Editing a nanobody against a transcriptional repressor

The surface this nanobody covers, on a transcriptional repressor from Acidaminococcaceae, combines a helical patch of aromatic and charged side chains with neighbouring strands and an acidic loop. All structures and binding outcomes here come from computation, not measurement.

Target sequence: MLTKEQLADFLHKNGYKATPQRLAVYECLAQTQEHPTAEMLYERLLPSYPSMSFSTVYKTMDMLHRLNLVKRINAGEESFRYDADTGAHEHICCTKCGRVEDLRLDLALVRKEAGSKSQYDVQSQELYLYGVCPACKMKK

Starting nanobody: EVQLVESGGGLVQAGGSLRLSCAASGSISGLYVMGWYRQAPGKQRVVVASINSAGNTYYSNSVKGRFTISRDNAKNTVYLQMNSLKPEDTAVYYCWLYLPGGLEYWGQGTQVTVSS

Folding the sequences together gives this model.
């Protein structure tokens, strides 16, 4: 995750303005371990940024995702959920209730095999897992 | 390319109901959010309600429990059922569509006037 100054420098170097609203959206996402939707971020930002538009949050998250600064979580629900932690962890989604949780997996062997078979210098990956969470299993 | 056609606005007495419709005339697939903003005289345009491609809804606090957003995926149409209307709901209501890649579309707006 980037500091405010690091994000501003990165945006500038990639041809984007580092507006206060853009920095605030990223900072809001980076301060949580939840997987918020754009709607949740909007509600959390309103007290401090009452002129923040709903559309600005969506546009900011889309920009950050295109720049590989955040992960967009596709849980098979076609939703706009996000995570600022782009480190080595994965997501698992409940197919019954839509809960999304962090999961740590060692994917070093998977990346090594992909590089060996493809001859690519593998630079990034996304892994999505789907199942039934413990709570939903208890409701049988 | 995508056009949003709104209908259903008008004049209604406080406590009454209206149903707004917004039809998207282009092809929409994949991730999207559709919904409604409103703009009262002298104020900024603010979100009222939205529904995404997964069917998840959002409501601003000022309309929760009174307004219901719904969709008809076959017609690419969203509806806003507005019940228990108050004079404070008087505004121009805009349909809004967001697609990934920064693509954003707005309707022309429909006036809702709630008289006391």
């Amino acid at each position: 995750m980037l500091t405010k100054e690091q994000l501003a420098d990165f945006l500038h170097k990639n041809g984007y303005k580092a507006t206060p609203q853009r920095l605030a959206v990223y900072e809001c996402l980076a301060q949580t371990q939840e997987h918020p939707t754009a709607e949740m971020l909007y509600e959390r930002l309103l007290p401090s940024y009452p002129s923040m538009s709903f559309s600005t949050v969506y546009k900011t998250m889309d920009m950050l995702h295109r720049l590989n600064l955040v992960k967009r979580i596709n849980a098979g629900e076609e939703s706009f959920r996000y995570d600022a932690d782009t480190g080595a962890h994965e997501h698992i989604c409940c197919t019954k209730c839509g809960r999304v949780e962090d999961l740590r997996l060692d994917l070093a062997l998977v990346r090594k095999e992909a590089g060996s078979k493809s001859q690519y210098d593998v630079q990034s990956q996304e892994l999505y897992l789907y199942g039934v969470c413990p709570a939903c299993k208890m409701k049988k | 390319e995508v056009q949003l056609v709104e209908s259903g606005g008008g004049l209604v007495q406080a406590g009454g109901s209206l149903r707004l419709s917004c039809a998207a005339s282009g092809s929409i697939s994949g991730l999207y959010v559709m919904g409604w903003y409103r703009q009262a005289p002298g104020k900024q345009r603010v979100v009222v309600a939205s529904i995404n491609s997964a069917g998840n809804t959002y409501y601003s606090n000022s309309v929760k429990g009174r307004f219901t957003i719904s969709r008809d995926n076959a017609k690419n149409t969203v509806y806003l059922q507005m019940n228990s209307l108050k004079p404070e709901d008087t505004a121009v209501y805009y349909c809004w569509l967001y697609l990934p890649g920064g693509l954003e579309y707005w309707g022309q707006g429909t006036q809702v006037t709630v008289s006391s």

Residues are numbered sequentially along each chain, not by an antibody scheme. At the start, the binder's Tyr37, Val47, Ser50, Tyr58 and Trp96 surround target Phe54. CDR1 rests on target Phe80, CDR2 reaches the loop at target Glu77 and Glu78, and CDR3 makes polar contacts with target Ser55, Lys59 and Asp62. Each candidate is made from, and compared with, the current lead, initially this starting nanobody.

1. Ala54Gly with Tyr58Trp improves predicted binding, and both edits are carried forward. Like the tyrosine, binder Trp58 lies against target Glu39, Tyr42, Glu43 and Phe54 and hydrogen-bonds to Glu43, but it offers a broader ring. Binder Gly54 only grazes the acidic loop, while binder Asn52 and Ser53 gain hydrogen bonds to target Ser79 and Glu78, respectively. Either edit could be responsible.

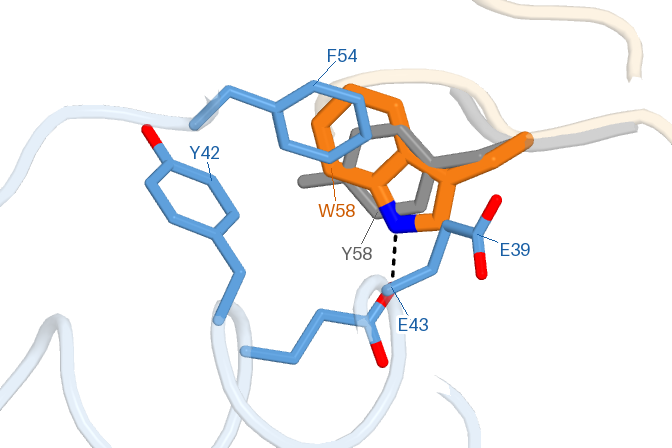
Tyr58Trp, with the old side chain gray, the new one orange, and target Glu39, Tyr42, Glu43 and Phe54 blue. Only one of the repeated predictions is pictured each time, with dashes for its possible hydrogen bonds; a bond that most other predictions lack is treated as absent in the text.

2. Ser53Gly, Gly54Leu and Tyr98Phe make predicted binding much weaker. No reliable complex emerges, so only the old contacts offer clues. The edits remove hydroxyls from binder Ser53 and Tyr98, which hydrogen-bond to target Glu78 and Asp62, and add bulk beside the acidic loop.

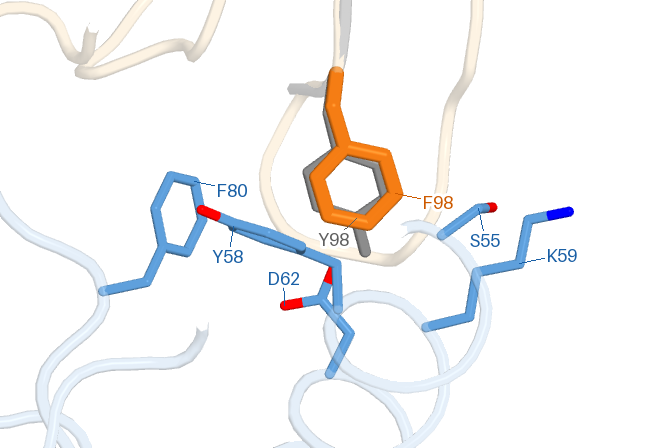
Tyr98Phe, overlaid on the earlier pose, near target Tyr58, Lys59, Asp62 and Phe80.

3. Val33Leu plus Gly54Ala is strongly disfavored by the calculation, which cannot place the binder with confidence. Binder Val33 sits against target Tyr58 and Phe80, where a longer side chain may not fit. The starting nanobody accommodates Ala54, which casts suspicion on the leucine without isolating it.

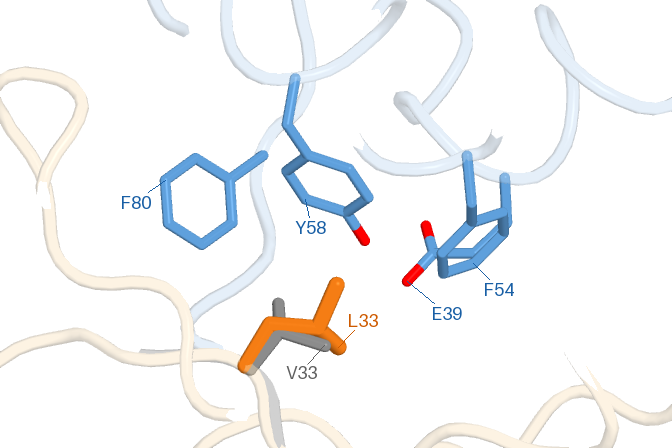
Val33Leu, overlaid on the earlier pose, near target Phe54, Tyr58 and Phe80.

4. With Asn52Ser, Asn56Ser and Pro100Arg, predicted affinity increases, and all three enter the current lead. Where binder Pro100 touched target Phe80, the arginine lies along target Tyr58, forms a salt bridge with Asp62 and hydrogen-bonds to Tyr82. These gains may outweigh the nearby positive charge of target Arg72 and the loss of CDR2 hydrogen bonds to target Ser79 and the Glu78 backbone. The new serines make little contact, though they may contribute.

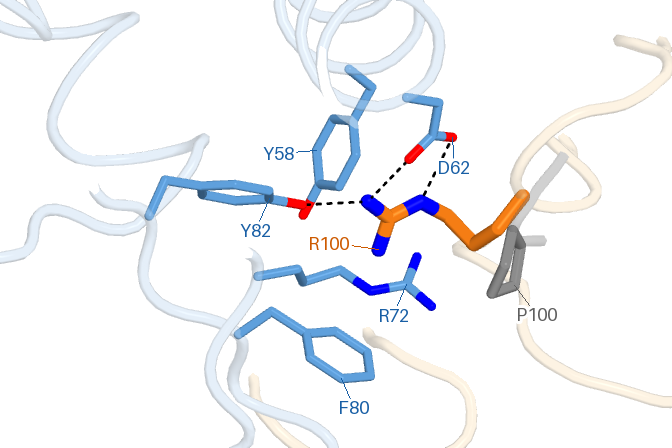
Pro100Arg among target Tyr58, Asp62, Arg72, Phe80 and Tyr82.

5. Val33Phe and Arg100Pro are predicted to impair binding severely, leaving no dependable model of the complex. Restoring proline gives up the salt bridge to target Asp62, but earlier leads dock with proline there. Crowding between the new phenylalanine and target Tyr58 may therefore add to the damage.

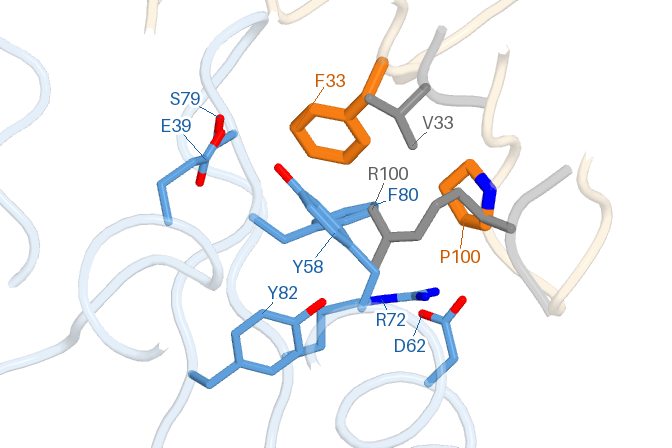
Arg100Pro and Val33Phe with target Tyr58, Asp62, Phe80 and Tyr82.

6. Leu99Asn and Glu104Asp give stronger predicted binding and are both kept. Binder residue 99, in CDR3, has no consistent target contact before or after. The shorter Asp104 preserves the glutamate's hydrogen bond to target Ser55 and salt bridge with target Lys59. The contacts do not explain this gain.

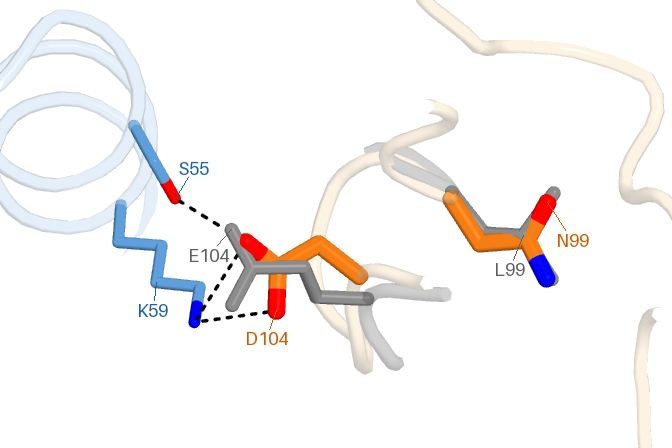
Glu104Asp and Leu99Asn with target Ser55 and Lys59.

7. After Ser50Ile and Gly54Asp, predicted affinity decreases sharply, and the binder's placement becomes uncertain. Isoleucine may be too bulky where binder Ser50 meets target Phe54. In the current lead, the backbone of binder Gly54 hydrogen-bonds to target Glu78, so aspartate would also bring like charges together.

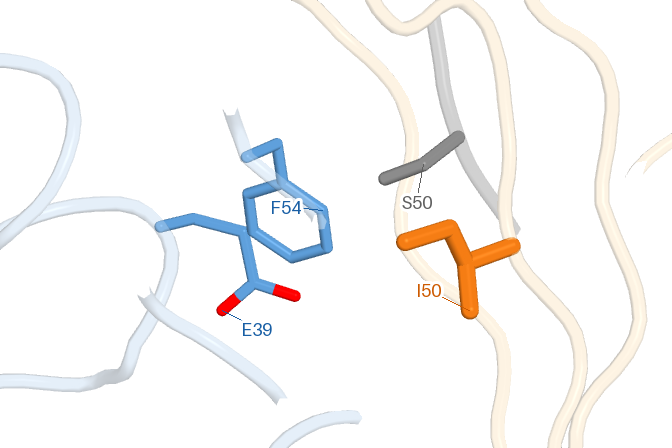
Ser50Ile beside target Glu39 and Phe54.

8. Ser50His, Ser53Ile and Gly54Pro greatly reduce predicted binding, with no credible docking arrangement. Isoleucine lacks a hydroxyl and proline lacks a backbone NH, so CDR2 probably loses its hold on target Glu78. Histidine may also crowd target Phe54.

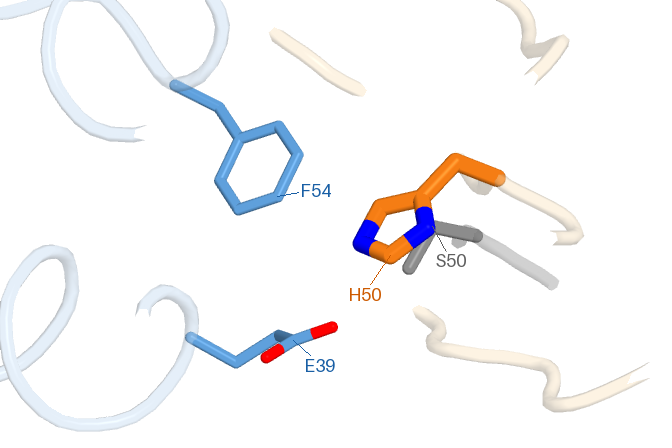
Ser50His beside target Glu39 and Phe54.

9. The calculation heavily disfavors Gly54Asp with Arg100Gly and settles on no trustworthy complex. Glycine cannot replace the arginine's contacts with target Tyr58, Asp62 and Tyr82, and aspartate would again face the acidic loop. CDR2 and CDR3 may thus both suffer.

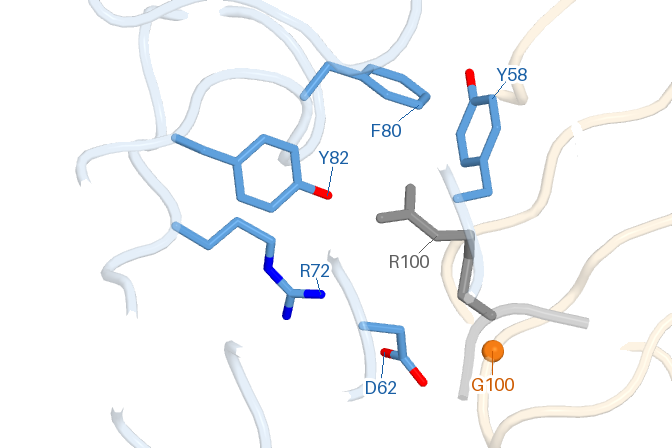
Arg100Gly with target Tyr58, Asp62, Arg72 and Tyr82.

10. For Ser50Ala, Trp58Tyr and Tyr59Trp, predicted binding is far weaker. The edited positions keep their partners, including the hydrogen bond from binder residue 58 to target Glu43. The losses appear at target Glu78, which no longer engages binder Leu31, Ser53 or Gly54 as before. A new hydrogen bond from binder Ser56 to target Ser79 apparently cannot compensate.

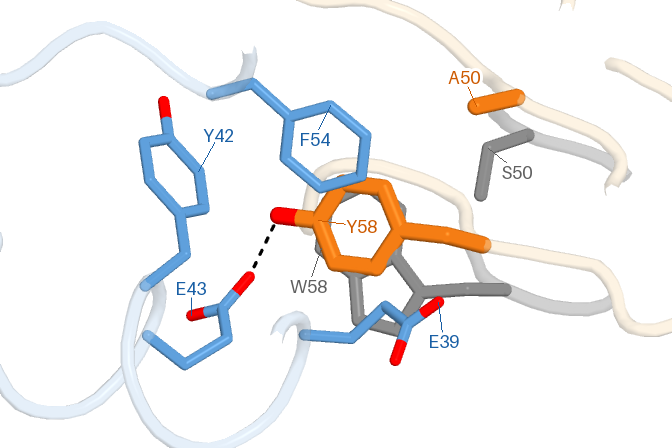
Trp58Tyr and Ser50Ala with target Glu39, Tyr42, Glu43 and Phe54.

11. Gly54Leu and Tyr98Ser cause a large drop in predicted affinity, and the binding geometry is unresolved. Binder Tyr98 spans target Tyr58, Lys59 and Asp62. Serine retains a hydroxyl but is probably too short to do the same job, while leucine may obstruct the approach to target Glu78.

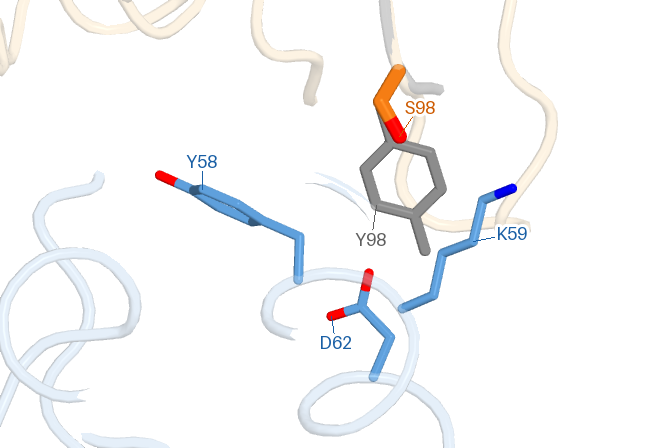
Tyr98Ser, overlaid on the earlier pose, near target Tyr58, Lys59 and Asp62.

12. Ser56Gly with Trp58Phe reduces predicted binding. Phenylalanine covers the same target residues as tryptophan but has no donor for the hydrogen bond to target Glu43, and binder residue 56 stays peripheral. Binder Lys64 gains a salt bridge with that glutamate, yet binder Gly54 and Asp104 lose hydrogen bonds to target Glu78 and Ser55, plausibly a net cost.

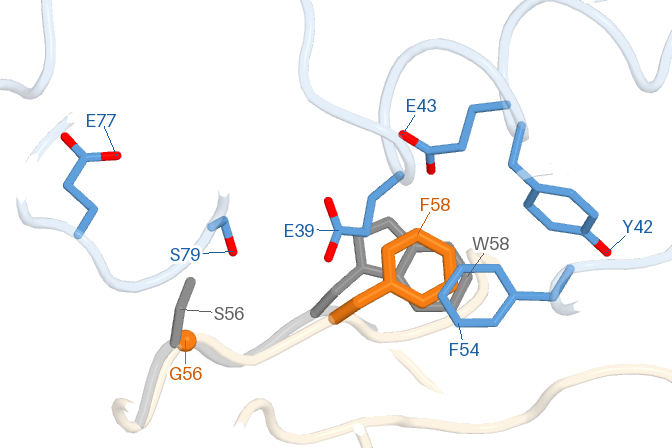
Trp58Phe and Ser56Gly with target Tyr42, Glu43, Phe54, Glu77 and Ser79.

13. Ser52Ala and Tyr98Asp are predicted to impair binding greatly, and no convincing complex forms. Binder Ser52 only brushes the acidic loop. The likelier problem is exchanging the ring of binder Tyr98 for a negative charge next to target Asp62, although the edits are not tested separately.

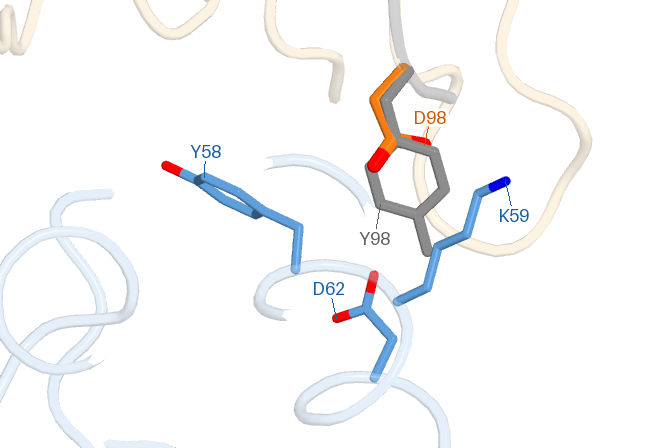
Tyr98Asp, overlaid on the earlier pose, near target Tyr58, Lys59 and Asp62.

14. With Ser53Ala, Gly54Ala and Trp58Ile, predicted binding is much reduced and the binder's position is in doubt. Alanine at binder position 53 removes the hydroxyl serving target Glu78. Isoleucine offers neither a flat ring for target Tyr42 and Phe54 nor a donor for Glu43.

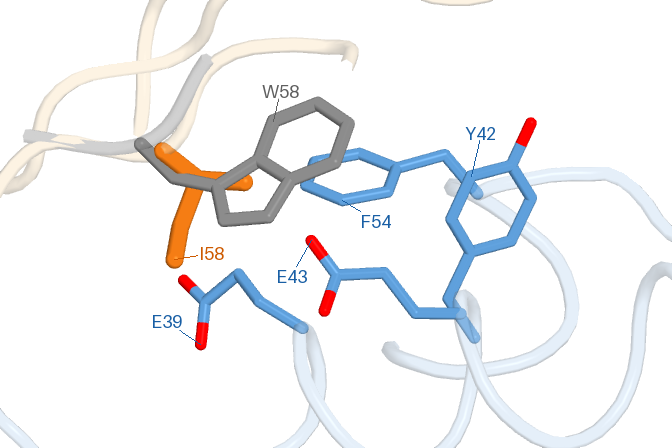
Trp58Ile, overlaid on the earlier pose, near target Glu39, Tyr42, Glu43 and Phe54.

15. Ser50Glu plus Trp58Phe lowers predicted affinity steeply. Binder Glu50 makes new hydrogen bonds to target Ser55 and the Phe54 backbone, but the nanobody shifts. Its Phe58 leaves target Glu39 and Glu43 for Ser51, Met52 and Ser53, and its Leu31 comes off target Phe80. The added bonds seem not to repay this displacement.

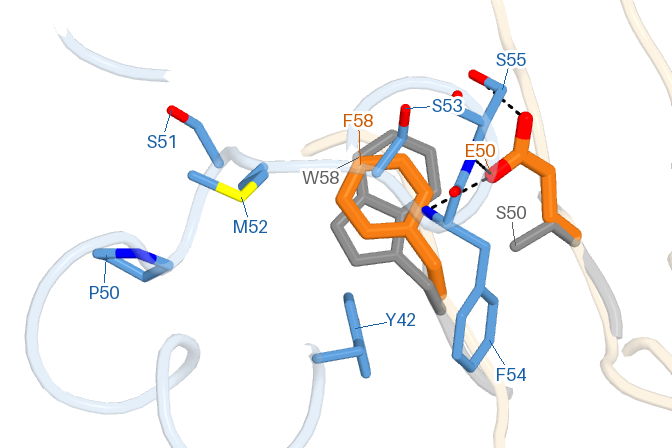
Trp58Phe and Ser50Glu, with the old binder overlaid on the new pose, near target Tyr42, Ser51, Phe54 and Ser55.

16. Ser50Pro, Gly54Glu and Ser56Gln are strongly disfavored by the calculation. Proline still touches target Phe54, and glutamine adds hydrogen bonds to the backbone of target Gly76 and Glu78. However, binder residues 53 and 54 lose their bonds to target Glu78, and binder Leu31 parts from target Glu78 and Phe80. The original grip on this loop appears to be worth more.

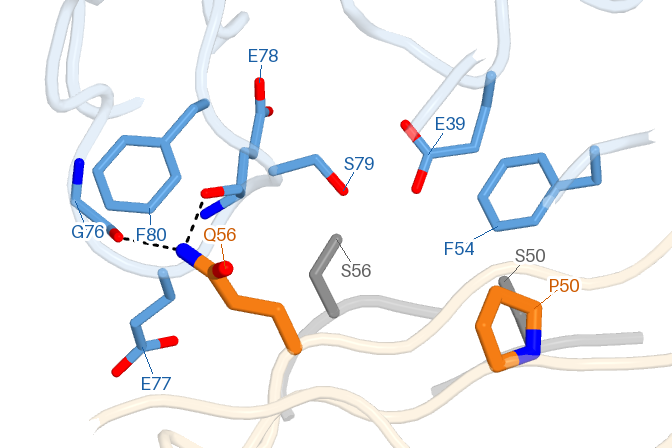
Ser56Gln and Ser50Pro with target Phe54, Gly76, Glu77, Glu78 and Ser79.

17. Ser53His and Tyr98Gln leave predicted binding far weaker, without a reliable structure to inspect. Both new side chains can form hydrogen bonds, but histidine may not fit where serine meets target Glu78, and glutamine lacks the ring that lies against target Tyr58 and Lys59.

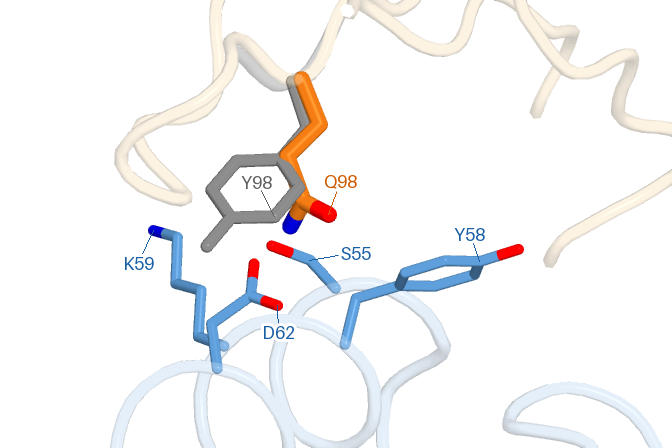
Tyr98Gln, overlaid on the earlier pose, near target Ser55, Tyr58, Lys59 and Asp62.

The best design overall is candidate 6, carrying Asn52Ser, Ala54Gly, Asn56Ser, Tyr58Trp, Leu99Asn, Pro100Arg and Glu104Asp. Its predicted binding is much stronger than the starting nanobody's, though confidence in the modelled interface is moderate.

Final nanobody: EVQLVESGGGLVQAGGSLRLSCAASGSISGLYVMGWYRQAPGKQRVVVASISSGGSTWYSNSVKGRFTISRDNAKNTVYLQMNSLKPEDTAVYYCWLYNRGGLDYWGQGTQVTVSS

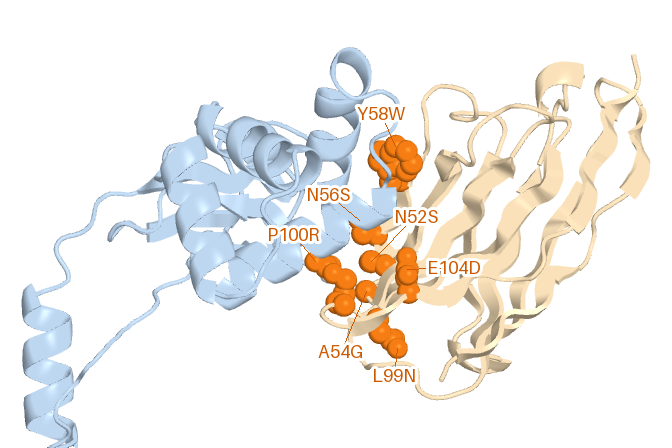
The final complex, with the target pale blue, the binder pale orange and side chains that differ from the start as orange spheres.

On the target's helices, the predictions favor aromatic side chains that also donate hydrogen bonds: binder Trp58 against target Tyr42, Glu43 and Phe54, and binder Tyr98 against target Tyr58, Lys59 and Asp62. They also favor complementary charges, with binder Arg100 facing target Asp62 and an acidic residue at binder position 104 facing target Lys59. Binder Val47 and Trp96 help enclose target Phe54, and binder Leu31 covers target Phe80. At the acidic loop, the preferred arrangement is compact, with binder Ser53 and Gly54 hydrogen-bonding to target Glu78.

The calculations argue against extra bulk at binder positions 33 and 50, large or acidic residues at 54, and losing the ring or donor at 58 or 98. Because every candidate combines edits, these preferences are inferences. Together they favor designs that add contacts while keeping hold of both the helices and the acidic loop.